The target is a halobacterial output domain-containing protein.

Target sequence: MRHHQRRRTDADTCDPTDPYTGNSLGHEQLLEALVTGLLGGDTLEHLCTDADLPVLVDDTGEPVTVTARTYPDASVLTLDHGIWLELSDGSVFGLTVTVSRRPTVEVQLRG

Starting binder sequence: PPGYEIVFTARFPARFGPPPVDVDLTVTYYRRRGRFNPALDRRRIRDAHIIGRAVAAAVNRLN

Predicted structure:
Amino acid sequence: MRHHQRRRTDADTCDPTDPYTGNSLGHEQLLEALVTGLLGGDTLEHLCTDADLPVLVDDTGEPVTVTARTYPDASVLTLDHGIWLELSDGSVFGLTVTVSRRPTVEVQLRG
Amino acid sequence: PPGYEIVFTARFPARFGPPPVDVDLTVTYYRRRGRFNPALDRRRIRDAHIIGRAVAAAVNRLN
């Protein structure tokens, strides 16, 4: 049972990772949180094997580990939403999340 | 400037409230400054493809 009845004083300490704490978070912010939770430490190896993909290894053949932080947590100055990835082999990647608002056939209306 | 970018599409997990939408996951490889190593760059580009595929698959499995 995760429901608890706080005495009204806990509103100031709301957990910002709770998707229902205030106004709804955008899709990008929710996915940032989910992907950050999916990545990190040894979990990239599991994601790779679950998807039937090669495991990333370093020069010694050891599986690489990943430090994953949202762009704000990594102090990346951007308006984009995403995850900064630092791998144990020294490589750096960005994983930017964008809602696909691609036009479908129906959004290209012509008179 | 990035050394390589690739885009993957995944479906936002609908069970968390918002209507299902497609999301783009853009993986960007950031080349270290001042080094030209084609074999290393090719490996990092492969790594970017693997990372993007793995994350997109994991997100899709949450649906």

Every structure and every effect on binding described here is a computed estimate, and none has been measured.

The first variant is Pro18Ala + Asn60Glu. The binder's loop residue Pro18 rests against target His27 and Leu30, while helical Asn60 has no steady contact. Carrying both substitutions, the binder is predicted to bind better than the starting design, and it becomes the parent for further changes. Neither new residue holds the target, so the contacts leave the gain unexplained.

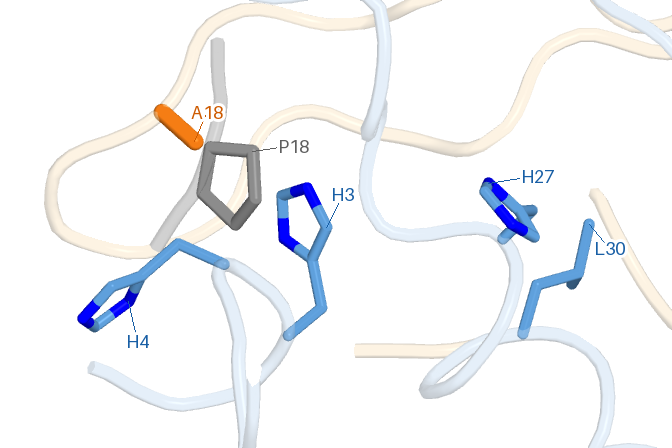
Pro18Ala near target His27 and Leu30, with the old side chain gray, the new one orange and target residues blue. In every panel, a dashed line is a polar contact in that particular model; the text counts only contacts that most of the models share.

Asp47Tyr + Val59Ile + Leu62Ala alters the binder's helix and tail. Asp47 lies on target Leu56 and Phe93, near the like charge of Asp89. Val59 makes no steady contact, and Leu62 touches target Leu38. Set against the parent, this variant shows superior predicted binding and replaces it. Tyr47 adds target Val64 and Leu87 and hydrogen-bonds to the Val57 backbone, while Ile59 reaches Val35 and Ala62 meets Leu34. Filling a hydrophobic patch and removing a repulsion plausibly help, though no substitution can be credited alone.

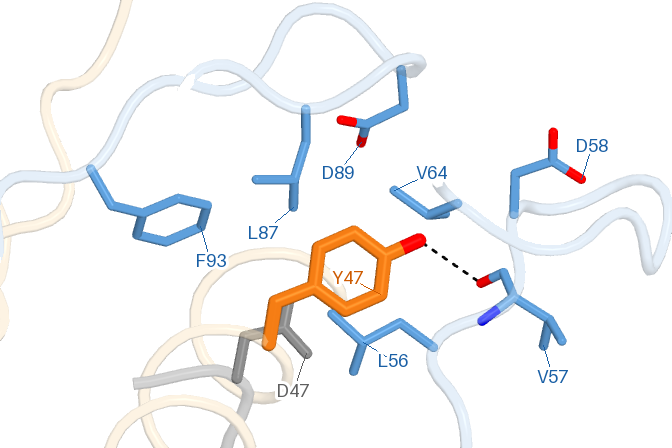
Asp47Tyr among target Leu56, Val57, Val64, Leu87, Asp89 and Phe93.

Val21Ile + Val27Arg + Tyr47Gln changes that tyrosine and the binder's second strand, where Val21 touches target His27 and Val99, and Val27 touches Leu95. With these in place, modelled binding is far weaker than the parent's. The pose shifts, Ile21 keeps only His27, and Arg27 finds no steady partner. Gln47 hydrogen-bonds to target Asp89 and Ser91 but gives up Val57, Val64 and Leu87. Polar groups probably suit these greasy sites poorly.

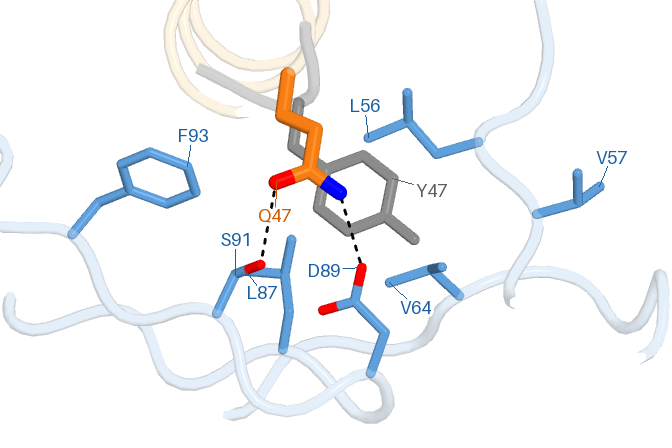
Tyr47Gln with target Val64, Leu87, Asp89 and Ser91.

In Tyr29Val + Arg44Asn + Tyr47Ile, the binder's Tyr47 is replaced along with Tyr29, which lies on target Phe93, and Arg44, which touches Ser91 and forms a salt bridge with Asp89. This variant is predicted to be a weaker binder than the parent. All three new residues touch Phe93, but the salt bridge is gone, and Ile47 neither reaches Val64 and Leu87 nor bonds to Val57. Hydrophobicity alone may not replace tyrosine's length and hydroxyl.

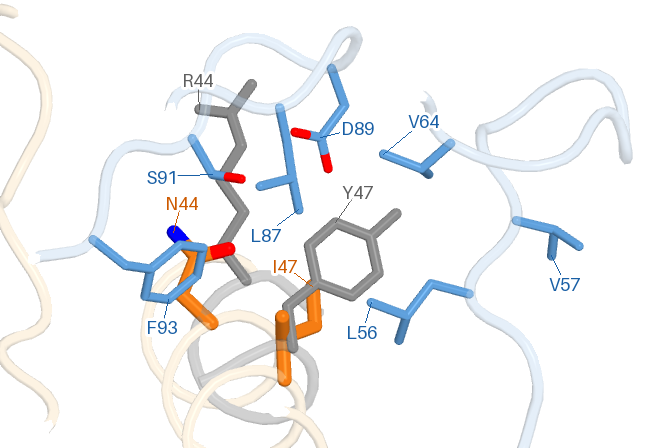
Tyr47Ile + Arg44Asn near target Leu56, Asp89 and Phe93.

Val23Thr changes a binder strand residue that sits against target Leu31. On evaluation, it hurts predicted binding. Thr23 still touches Leu31, but the pose shifts. The two side chains are similar in shape, so the likely cost is a hydroxyl placed against a nonpolar surface.

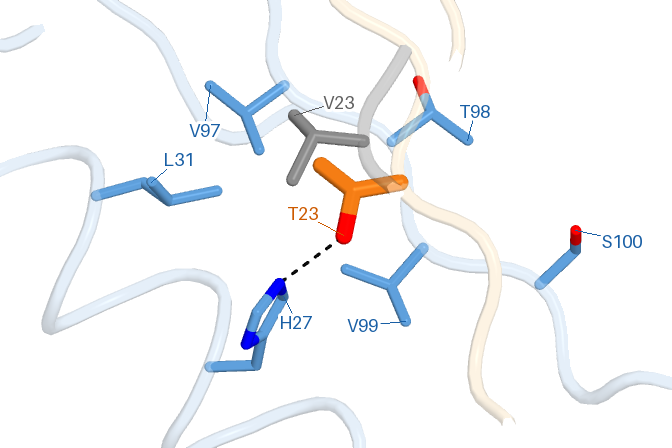
Val23Thr beside target Leu31, Val97 and Val99.

Phe8Trp + Ala54Val + Val55Ile enlarges binder Phe8, which has no steady contact, Ala54, which touches target Leu47 and Cys48, and Val55, which touches Val35 and Leu39. The computed effect on binding is detrimental. Trp8 stays off the target, Val54 loses Leu47, and Ile55 adds Leu95. Packing rearranges nearby, but the responsible substitution is unclear.

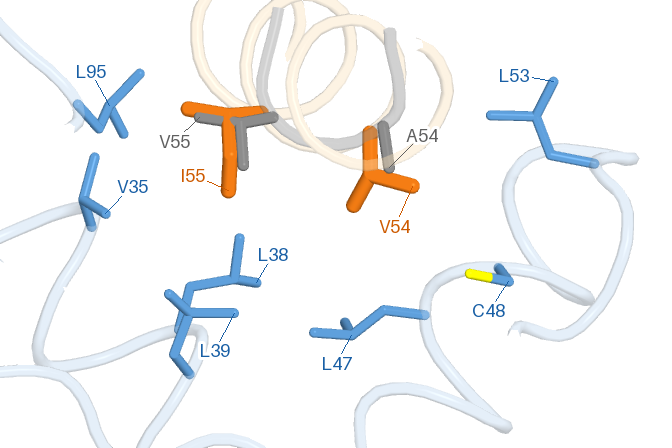
Val55Ile + Ala54Val near target Val35, Leu39, Leu47, Cys48 and Leu95.

Phe8His changes only that noncontacting residue in the binder's first strand. Carrying it, the binder is impaired in predicted binding relative to the parent. His8 makes no steady contact either, yet binder Val27 and Ile51 lose target Leu95. The effect may be indirect, through the binder's own packing.

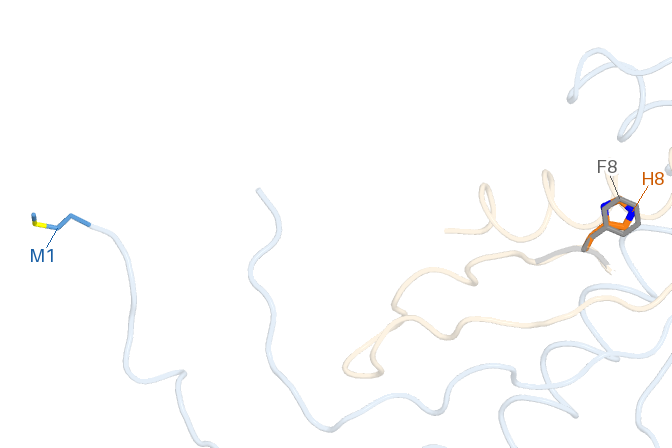
Phe8His with target Met1.

Phe8Tyr + Phe12Tyr + Ala57Lys combines another ring at binder position 8 with changes to Phe12, which lies on target Leu30 and Leu31, and Ala57, which grazes Ala51. Compared with the parent, its modelled binding is practically indistinguishable, and the parent stays. Tyr8 remains off the target, Tyr12 covers Leu31 and Leu34, and Lys57 rests on Ala51. Tyrosine presumably preserves much of what phenylalanine provides.

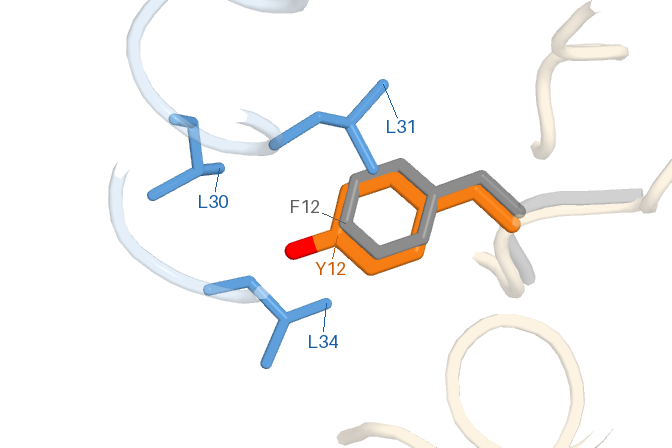
Phe12Tyr against target Leu30, Leu31 and Leu34.

Val21Ile + Thr26Ile + Ile59Val involves binder Val21, on target His27 and Val99, Thr26, whose backbone pairs with Thr96, and Ile59, on Val35. With these in place, expected binding is about the same, so the parent is kept. Ile21 loses Val99, Ile26 keeps the pairing and adds side-chain contact with Thr96, and Val59 meets Leu34. Small gains and losses may cancel.

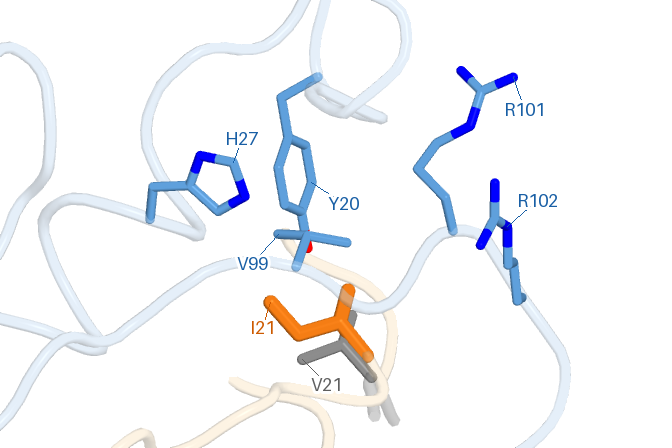
Val21Ile near target His27 and Val99.

Gly17Val + Pro19Ala replaces binder loop residues that have no steady target contact in the parent. This variant is modelled as a weaker binder, even though Val17 now touches target His27. Glycine permits unusual backbone angles and proline restricts them, so the loop's shape may suffer.

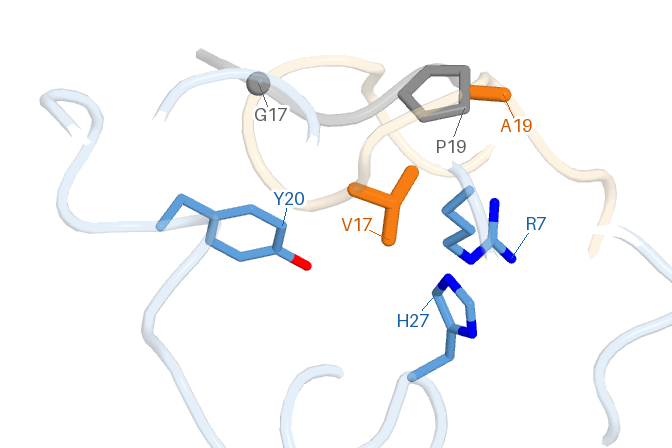
Pro19Ala + Gly17Val near target Arg7, Tyr20 and His27, with the old binder laid onto the new pose.

Ala39Glu adds a charge at a binder helix position that does not engage the target. It neither helps nor hurts predicted binding appreciably and is not adopted. Glu39 also finds no partner, probably because it lies too far away.

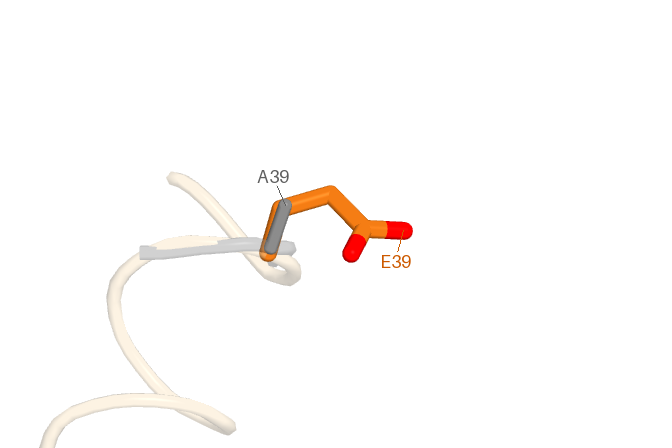
Ala39Glu, with no target residue close enough to draw.

Arg43Ala + Arg44Leu replaces binder Arg43, which touches target Asp59, and Arg44, the partner of Asp89. The predicted effect on binding is unfavorable. Ala43 loses contact, and Leu44 settles on target Phe93 with no salt bridge. As with Asn44, the loss of positive charge beside acidic target loops is a likely cause, though neither variant isolates it.

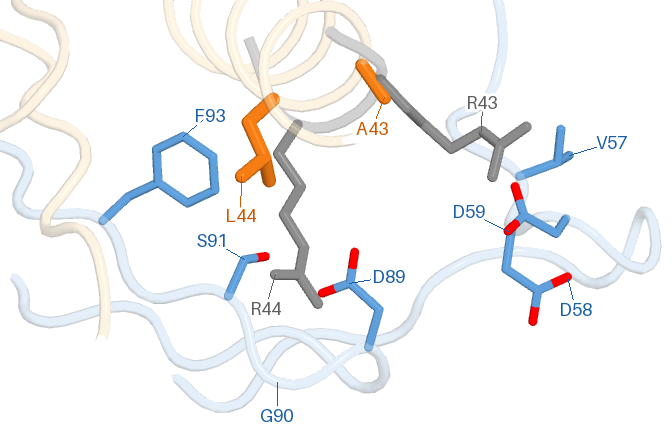
Arg44Leu + Arg43Ala near target Asp58, Asp59, Asp89 and Phe93.

Ala54Ile enlarges the binder helix residue facing target Leu47 and Cys48. Carrying it, the binder is improved in predicted binding and becomes the parent. Ile54 keeps both contacts and adds target Leu53, which binder Ile50 now touches too. Isoleucine seems to fill a hollow that alanine leaves open. The shorter Val54, tried only alongside other changes, does not reach Leu53.

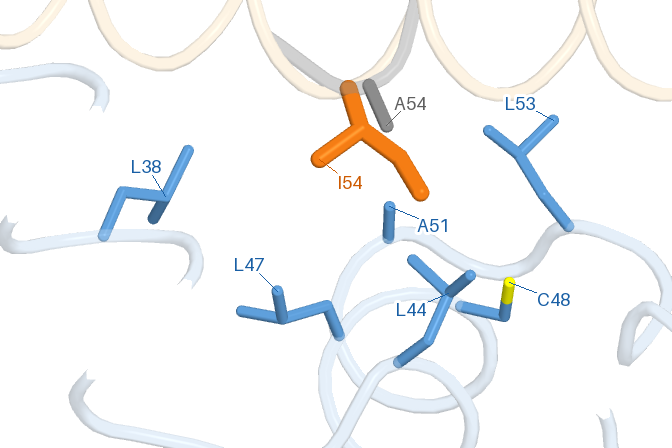
Ala54Ile among target Leu47, Cys48 and Leu53.

Phe12Met + Val21Ile + Tyr30Gly changes binder Phe12, now on target His27, Leu30 and Leu31, Val21, on His27 and Val99, and Tyr30, on Trp84 and Phe93. Against the parent, its computed binding is inferior. Met12 retains only Leu30, and Gly30 keeps the backbone pairing with target Val92 but loses the ring contacts. Ile21 holds the same partners as valine, so the missing aromatic rings are the likelier cause.

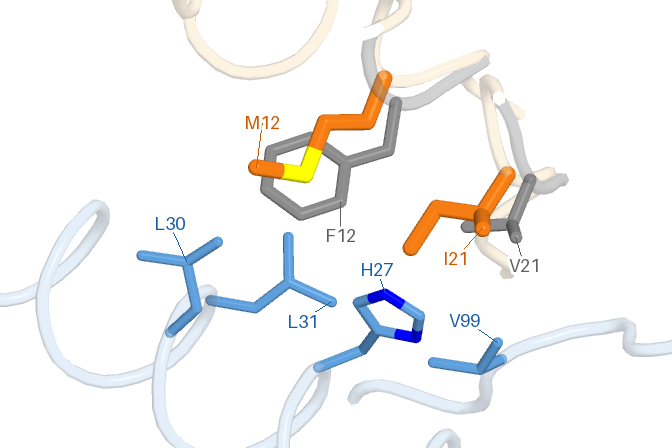
Val21Ile + Phe12Met near target His27, Leu30, Leu31 and Val99.

Thr28Val changes a binder strand residue whose backbone pairs with target Gly94. With it in place, predicted binding is about the same, and the parent stays. Val28 keeps the pairing, as expected for a backbone interaction and a similarly shaped side chain.

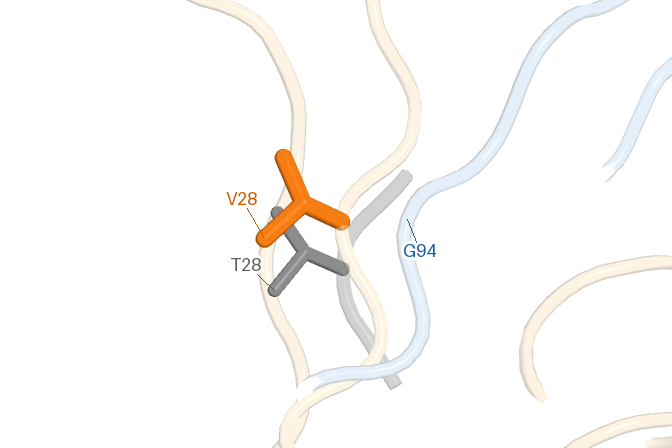
Thr28Val opposite target Gly94.

Ile6Tyr alters a residue in the binder's first strand that has no steady target contact. The variant is predicted to be a weaker binder than the parent. Tyr6 makes no steady contact either, so the interface offers no explanation.

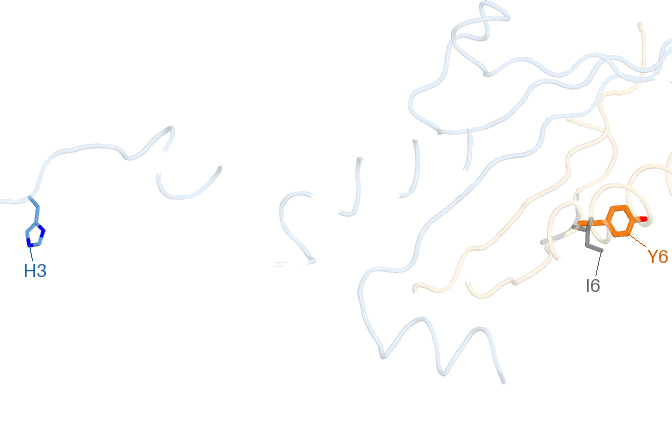
Ile6Tyr with target His3.

The best design carries Pro18Ala + Asp47Tyr + Ala54Ile + Val59Ile + Asn60Glu + Leu62Ala. It is predicted to bind far better than the starting design, with a confidently modelled interface.

Final binder sequence: PPGYEIVFTARFPARFGAPPVDVDLTVTYYRRRGRFNPALDRRRIRYAHIIGRIVAAAIERAN

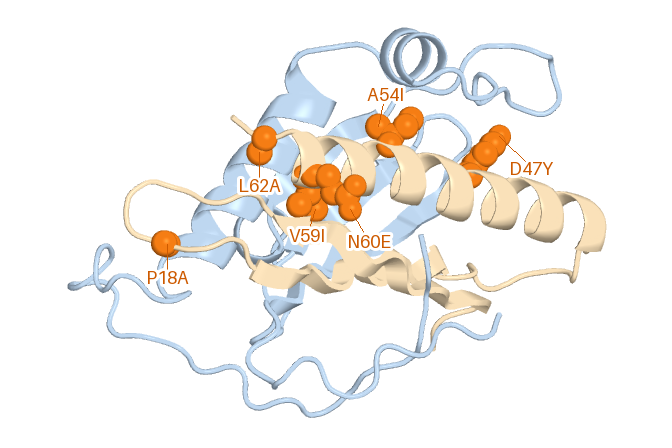
The final complex, with the target pale blue, the binder pale orange and side chains that differ from the start as orange spheres.

For this target, the predictions favor a strand and a helix working together. Binder positions 22, 24, 26, 28 and 30 pair through their backbones with the target strand running from Val92 to Ser100, and positions 26 and 28 tolerate branched nonpolar replacements. Between them, positions 21, 23 and 27 suit nonpolar side chains. Aromatic rings appear preferable at 12, against target Leu30 and Leu31, and at 30, against Trp84 and Phe93.

On the helix, the models favor arginines at 43 and 44 beside the target's aspartates, tyrosine at 47 for its reach and hydrogen bond, and isoleucine at 54 against target Leu47, Cys48 and Leu53. Binder Ile50, Ile51, Val55 and Ile59 complete the hydrophobic face. The predictions argue against polar groups at 23, 27 and 47, and against stripping away the rings or arginines. They also advise care at binder positions 6, 8, 17 and 19, where changes accompany weaker modelled binding even though the original residues make no steady contact in the parent.